The target was a bacterial DUF4440 domain-containing protein.

Target sequence: MKKTFKAILILGLCICSCKKSLTSSNQNLITNDSLQLVELILDREQAMIKKDVDLVMSQFSDDATWINSQGYLFEGKRELGKFHSMFFENDSLNYYYEIGIPKIRFLDHNSALAYYSWKMFWIKKENPADTTFKEIGLMTLNAQKEKGKWQWTAITNQHTPWFFNEVKPVQIE

Starting sequence of the minibinder: MKEYARKMLEMKNKQQLIRLYKDMTYAVYDEPQDTSWLESKTKEELVEIVMKLTEEHNLYGFFQ

The predicted pose of the binder on its target:
């Protein structure tokens, strides 16, 4: 009676495990790419907080483009690096971000669009409790996977502060 | 960032500069500001007005 009961339980667990493993394998491949892209976004936001140009730039392809919040087009790592260096030279302010949950849209196995909302809060270094203002916007990022590694190939950053009280900003919450 | 921001502003027309002023003042004051007084300004005056607002409130995040 005890041995027969154990055999039935072991067989039931094996059947469930095999079925989950086959289905999980396909979902894990898609989930792994999504997790990598989300990690790139989180790593970028940490690099921005650290004001680390090399970390920010490490995520871009050599020919990546960036359209900033003012509609200015930057082309290639040299221009993007110069822009981020100049942005980080503001010694009078610190900032922190809050971001929405990124939305990942795969175009194929090696191509994706990512979207996330961001809120930036500017604080004075001499008085960190004094939050002076906030900014809200959206990032659109085009990514390519090459040799197993995802990189950003084109970015557009757009401010959306105008409609906070009348139209809910797009947040991928 | 000051020189870079000025360069970007100088590429804009008057309507774009007034719109940016609205967005910046909304970020600072958390409500729309009356901008009718800006309509009579030259483009060069608008660049300086927006630069002054940017510097006073450290709004260089608008140029990221």
């Amino acid at each position: 009676m005890k041995k027969t009961f154990k055999a039935i339980l072991i067989l039931g667990l094996c059947i469930c495990s095999c079925k989950k493993s086959l289905t999980s394998s396909n979902q894990n491949l898609i989930t792994n790419d999504s997790l990598q892209l989300v990690e790139l976004i989180l790593d970028r936001e940490q690099a921005m907080i650290k004001k680390d140009v090399d970390l920010v730039m490490s995520q871009f392809s050599d020919d990546a483009t960036w359209i900033n919040s003012q509609g200015y087009l930057f082309e290639g790592k040299r221009e993007l690096g110069k822009f981020h260096s100049m942005f980080f030279e503001n010694d009078s302010l610190n900032y922190y971000y809050e971001i929405g949950i990124p939305k990942i849209r795969f175009l194929d196995h090696n191509s994706a669009l990512a979207y996330y909302s961001w809120k930036m809060f500017w604080i004075k270094k001499e008085n960190p409790a004094d939050t002076t203002f906030k900014e809200i916007g959206l990032m659109t990022l085009n990514a390519q996977k090459e040799k197993g590694k995802w990189q950003w190939t084109a970015i557009t950053n757009q401010h959306t502060p105008w409609f906070f009280n009348e139209v809910k900003p797009v947040q991928i919450e | 960032m000051k020189e870079y921001a000025r360069k970007m502003l100088e590429m804009k027309n008057k309507q774009q500069l007034i719109r940016l002023y609205k967005d910046m003042t909304y970020a600072v004051y958390d409500e729309p500001q009356d901008t009718s007084w800006l309509e009579s300004k030259t483009k060069e005056e608008l660049v300086e007005i927006v630069m002054k607002l940017t510097e006073e409130h450290n709004l260089y995040g608008f140029f990221q």

All structures and outcomes here are predictions from a structural model, plausible but never checked by measurement.

The first variant carried M11Q+F62P in the binder. M11, in the first helix, lay against target Y72, while F62, in the last helix, touched target E135 and H159 and hydrogen-bonded through its backbone to Q70. The pair was predicted to reduce affinity greatly, and the starting design remained the parent. The variant could not be placed reliably on the target. Proline removes both the ring and the backbone NH, a likely cost, although glutamine may have contributed.

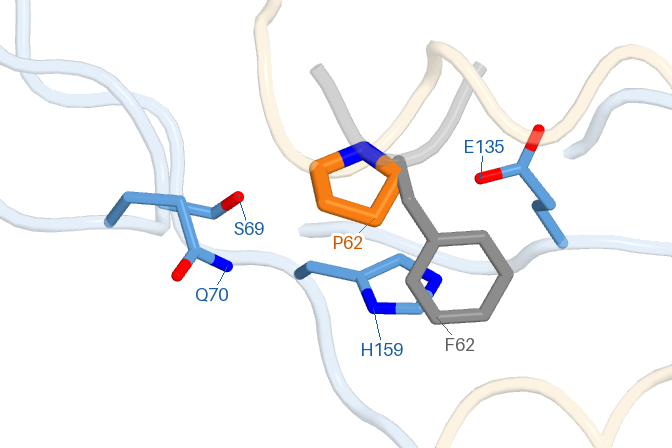
F62P is shown near target S69, Q70, E135 and H159, with the old side chain gray, the new one orange and target residues blue. Here and below, any dashes link polar atoms that lie close in one sampled model; a bond that most other predictions lack is treated as absent in the text.

Next came K12I+Q64N. Binder loop residue K12 hydrogen-bonded to target Q70, and the terminal Q64 touched target F87 and bonded through its backbone to W66. Predicted binding went down, and the parent was kept. No dependable complex emerged. Isoleucine has no side-chain donor and asparagine has less reach than glutamine, so either could have been responsible.

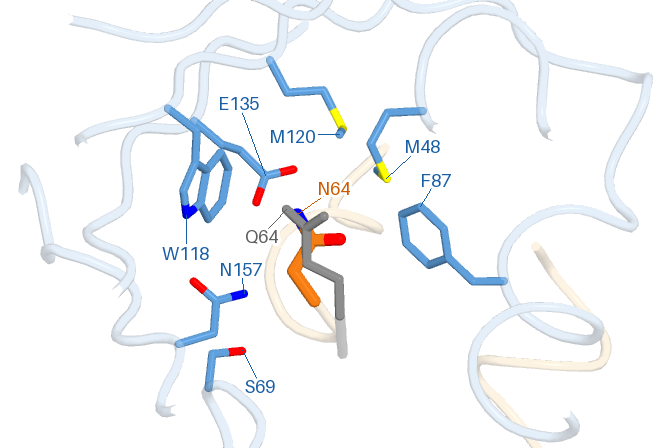
Q64N is shown near target M48, S69, F87 and N157.

L20Q replaced a leucine in the binder's second helix that rested against target Q70. It appeared inconsequential for predicted binding and was not retained. Glutamine formed a hydrogen bond to Q70, but binder K12 and N58 lost contacts, perhaps cancelling the gain.

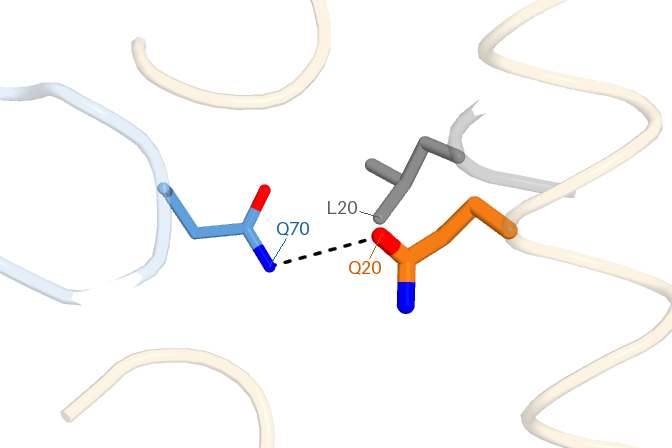
L20Q is shown beside target Q70.

L59F altered a last-helix leucine that leaned on target F133. The variant was expected to leave the binder less able to bind, so leucine stayed. Its position on the target was uncertain. Two aromatic rings can pair well, but the rigid phenylalanine may have fitted this spot less easily than leucine.

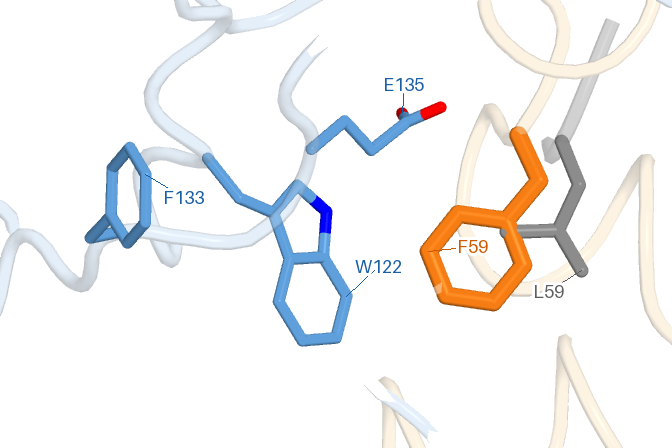
L59F is shown with target W122, F133 and E135.

In D30E+Q64Y, binder loop residue D30 had only grazed target K134, while Q64 met target F87 and W66. With these replacements, predicted affinity increased, and the variant became the parent. E30 merely brushed target T131. Y64, however, nestled among target M48, W66, F83, H84 and F87, hydrogen-bonded to R44 and H84, and made a backbone-to-backbone bond with S69. Tyrosine offers a ring for nonpolar walls and a hydroxyl for polar partners, making it the likelier source of the gain, though it was not tested alone.

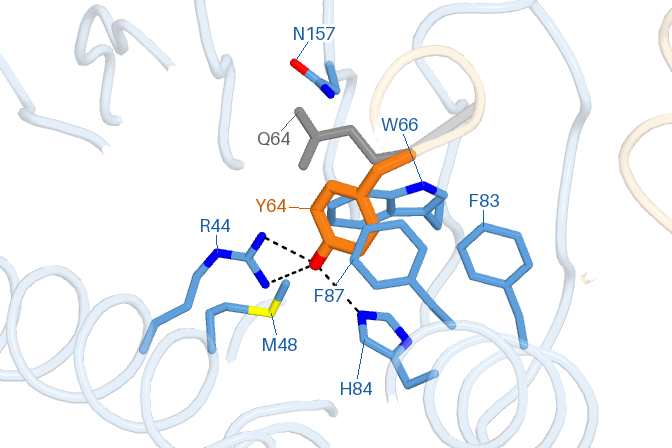
Q64Y is shown among target R44, M48, W66, F83, H84 and F87.

V28L+G61M changed a second-helix valine with no lasting target contact and a last-helix glycine that skimmed target S69, F87, W122, E135 and H159. The pair was modelled as affinity-neutral and was set aside. L28 stayed clear, while M61 reached target F87, M120, W122 and E135, and binder K22 lost touch with target F163. Flexible methionine apparently found room, but added contact brought no net benefit.

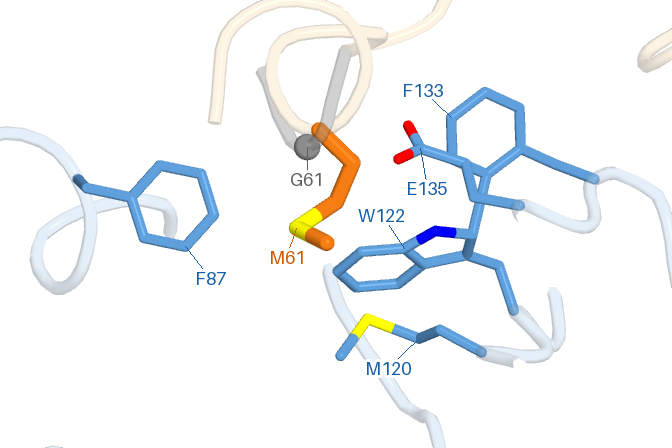
G61M is shown with target F87, M120, W122, F133 and E135.

M1I+L20I involved the binder's first residue, which lay across target F83, M86 and F87, and L20, now only marginally touching target Q70. Computed binding moved in neither direction, and the parent stood. I1 kept F83 and F87 and exchanged M86 for N90, while I20 remained peripheral. Binder K7 lost its bond to target Y72, and binder K12 gained one to the backbone of target Q70. Both replacements preserved nonpolar character, which probably sufficed.

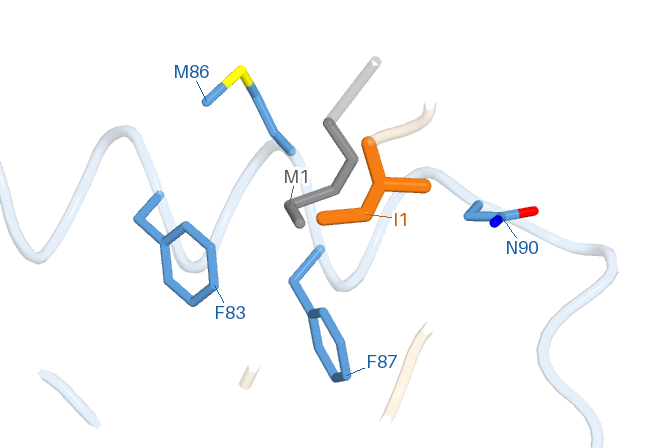
M1I is shown with target F83, M86, F87 and N90.

K7E+N58D followed. Binder K7, in the first helix, touched and hydrogen-bonded to target Y72, and binder loop residue N58 bonded to target N90. The pair appeared highly beneficial to predicted binding and was carried forward. E7 preserved the Y72 interactions, while D58 bonded to target N90 and S92 and touched L93. Carboxylates are strong hydrogen-bond acceptors, and the added negative charge may have helped. Still, the starting design had similar contacts at position 58, so contacts explained little of so large a gain, and neither replacement could be credited alone.

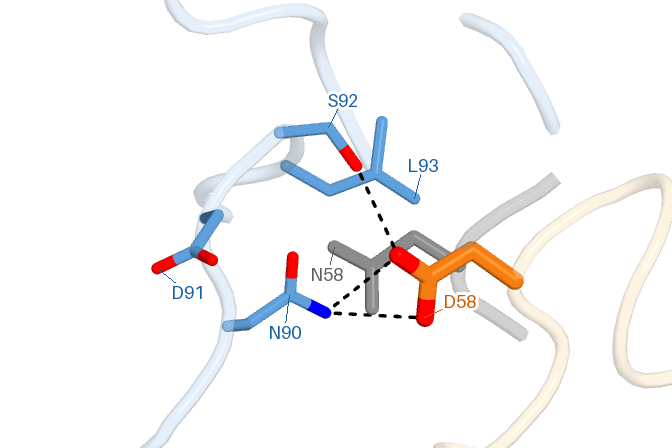
N58D is shown beside target N90, D91, S92 and L93.

L59F+Y60V changed neighbours in the binder's last helix, where L59 contacted target F133 and Y60 lightly touched target F87. The variant was thought to leave the binder far less able to bind, and it was dropped. F59 still met F133, and V60 contacted target F87 and W122, but binder R19 and D23 parted from target F163. The result agreed with the earlier cost of L59F. Valine, which suits helices poorly, may have added to it.

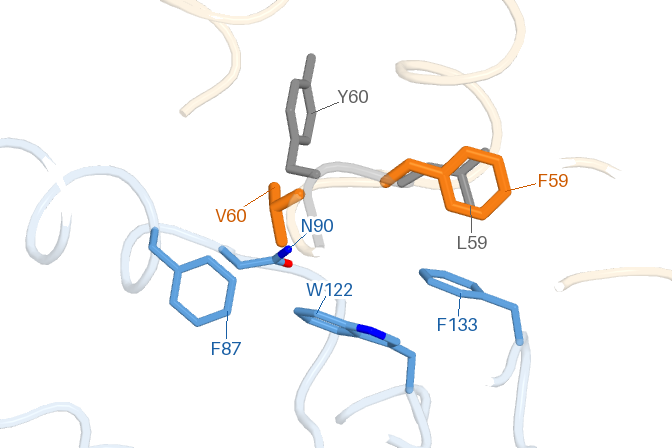
Y60V and L59F are shown with target F87, N90, W122 and F133.

F63I replaced a last-helix ring that lay against target Q70, at a position whose backbone bonded to target N68. Predicted affinity decreased sharply, and the parent was unchanged. The model found no convincing arrangement of the complex. Isoleucine is also hydrophobic, so the flat shape of phenylalanine probably mattered, and branching beside the backbone may have disturbed the bond to N68.

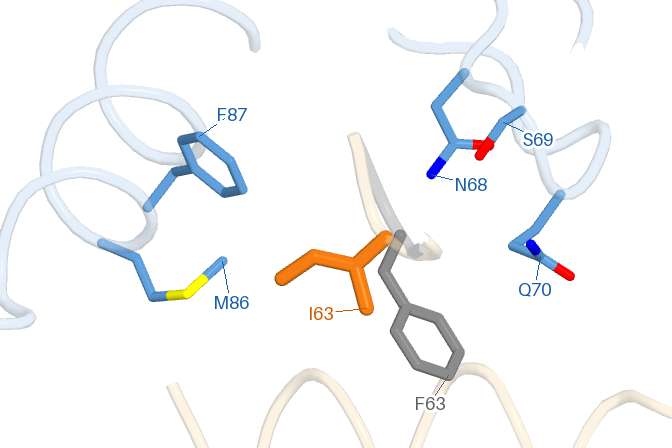
F63I is shown near target N68, S69, Q70, M86 and F87.

F62Y added a hydroxyl to the binder ring that sat against target F133, E135 and H159, with its backbone bonded to S69, Q70 and E135. This was computed to be an affinity-enhancing change, giving a new parent. Y62 kept the ring contacts, though of the backbone bonds only that to S69 remained. Elsewhere, binder M8 reached target F83, binder E30 touched target K134, and binder A27 formed a backbone-to-backbone bond with K134. The hydroxyl had no evident partner, so the benefit may have come from a subtle reseating of the binder.

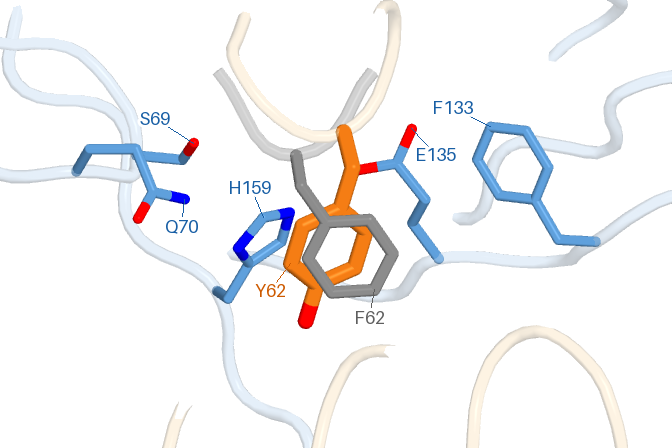
F62Y is shown with target S69, Q70, F133, E135 and H159.

F63K returned to the binder phenylalanine beside target Q70 and N68. The direction of predicted binding was downward, and phenylalanine was kept. K63 still touched Q70 and made backbone bonds to N68 and Q70, but the binder shifted. Its E7 gave up the bond to target Y72 for a salt bridge with target K82, and its M1 left target F83 and F87. Together with F63I, this suggested that the ring helped set the binder's orientation in a way neither aliphatic nor charged side chain could.

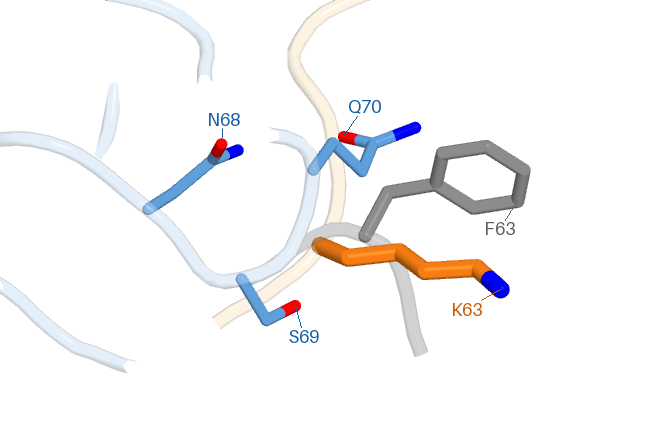
F63K is shown beside target N68, S69 and Q70.

R19Q+K43R changed a second-helix arginine resting on target W162 and a fourth-helix lysine that did not engage the target. The pair appeared to make no real difference to predicted binding and was not adopted. Neither new residue held a contact, and binder K12 lost interactions with target Q70. Arginine can stack favorably on tryptophan, but that pairing seemed dispensable here.

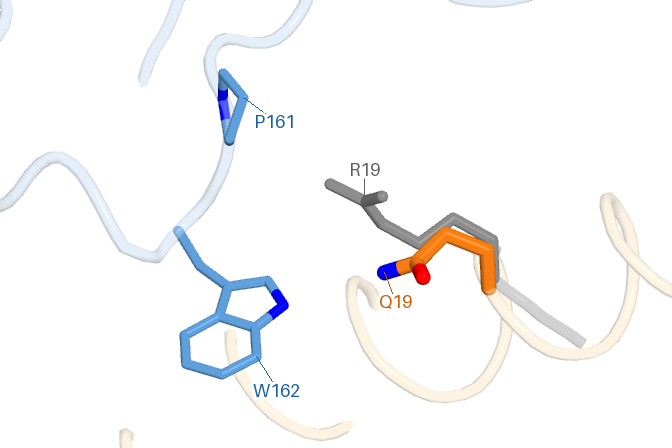
R19Q is shown near target P161 and W162.

K43R was then tried alone, at the same binder position away from the interface. The variant was expected to be just as able to bind, and the parent stayed. R43 also made no contact, and binder K12 lost its bond to the backbone of target Q70. Conserving a charge outside the interface presumably changed little.

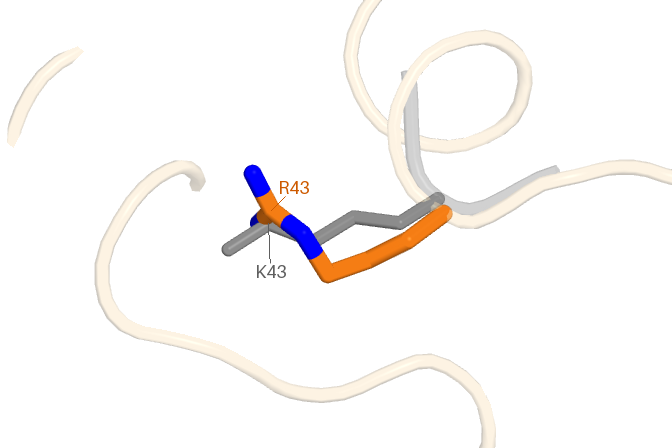
K43R is shown with no target residue close enough to be drawn.

R19Q alone again replaced the binder arginine against target W162. Predicted affinity stayed put, and arginine was retained. Q19 did not hold on to the target, and binder K12 again loosened from target Q70. The neutral double variant was therefore unlikely to have hidden opposing effects.

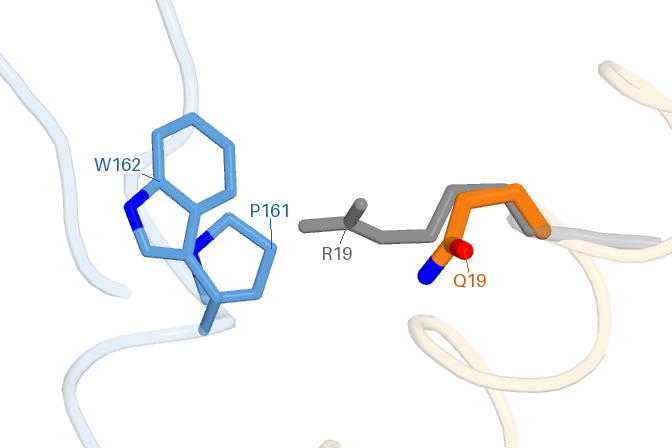
R19Q is shown on its own near target P161 and W162.

In V28L+G61F, binder V28 had skimmed target T132 and F133, and binder G61 lay just within reach of target F87, W122 and E135. The pair was modelled as strongly affinity-reducing and was discarded. L28 met F133, and F61 contacted target F87, Y95, M120, W122, F133 and E135, but the backbone bond between binder A27 and target K134 disappeared. V28L had been tolerated alongside G61M, albeit in an earlier parent, which pointed to F61. A rigid ring may have wedged the surfaces apart where methionine could bend.

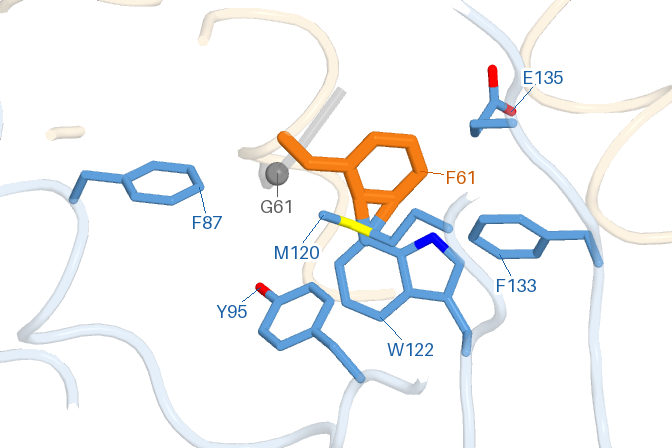
G61F is shown among target F87, Y95, M120, W122, F133 and E135.

M8E+Y64S changed two well-embedded binder residues. M8, in the first helix, touched target N68, Q70, Y72, F74 and F83, and Y64 occupied the pocket around target W66, H84 and F87. Predicted binding fell steeply, and the parent was kept. No trustworthy bound structure resulted. Glutamate would bring charge into a largely aromatic patch and serine would leave the pocket mostly empty, but their shares could not be separated.

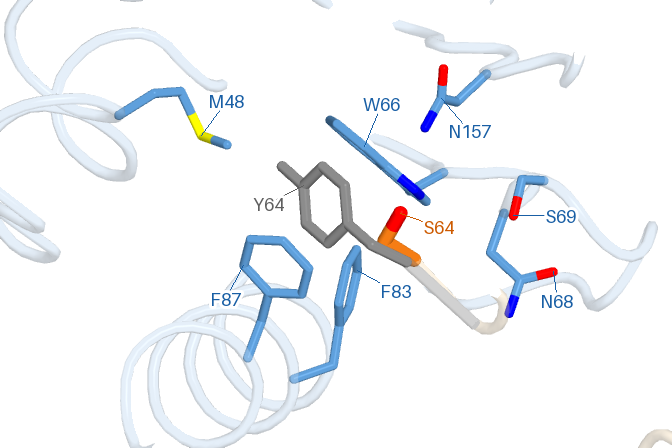
Y64S is shown near target M48, W66, F83 and F87.

K22Q replaced a second-helix lysine that by then had no persistent target contact. It appeared immaterial to predicted binding and was not kept. Q22 was likewise unengaged, so the charge probably mattered little. Binder K12 once more lost contacts with target Q70 at no evident cost.

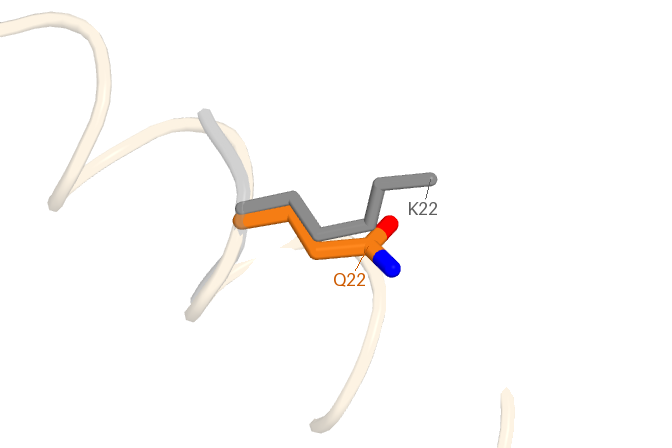
K22Q is shown with no target residue near enough to appear.

The best design overall carried K7E+D30E+N58D+F62Y+Q64Y. It was predicted to bind far better than the starting design, with a confidently modelled interface.

Final sequence: MKEYAREMLEMKNKQQLIRLYKDMTYAVYEEPQDTSWLESKTKEELVEIVMKLTEEHDLYGYFY

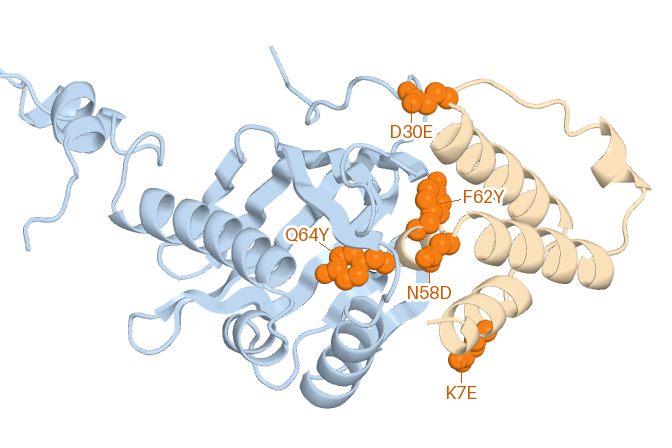
The final complex is shown with the target pale blue, the binder pale orange and the side chains that differ from the start as orange spheres.

The predictions favored a binder anchored by aromatic residues at its C-terminus: tyrosine at 64 in the target pocket of R44, M48, W66, F83, H84 and F87, phenylalanine at 63 against target Q70, and tyrosine at 62 against target F133, E135 and H159. Backbone bonds to target N68 and S69 accompanied these rings. At the other end, binder M1, Y4, M8 and M11 covered the target patch of Y72, F74, F83, M86 and F87, which seemed to suit nonpolar or aromatic side chains. Acidic residues at binder positions 7 and 58 were favored as a pair, and binder E30 ended in a salt bridge with target K134, though its own contribution was unknown.

The predictions argued against phenylalanine at binder position 59 and probably at 61, where leucine and glycine respectively served, and against isoleucine or lysine at 63. Proline at 62, charge at 8 and short side chains at 64 were also suspect, although each was tried only with another replacement. Binder positions 19, 20, 22 and 43 tolerated the changes tried, and extra contacts alone were no guarantee of better predicted binding.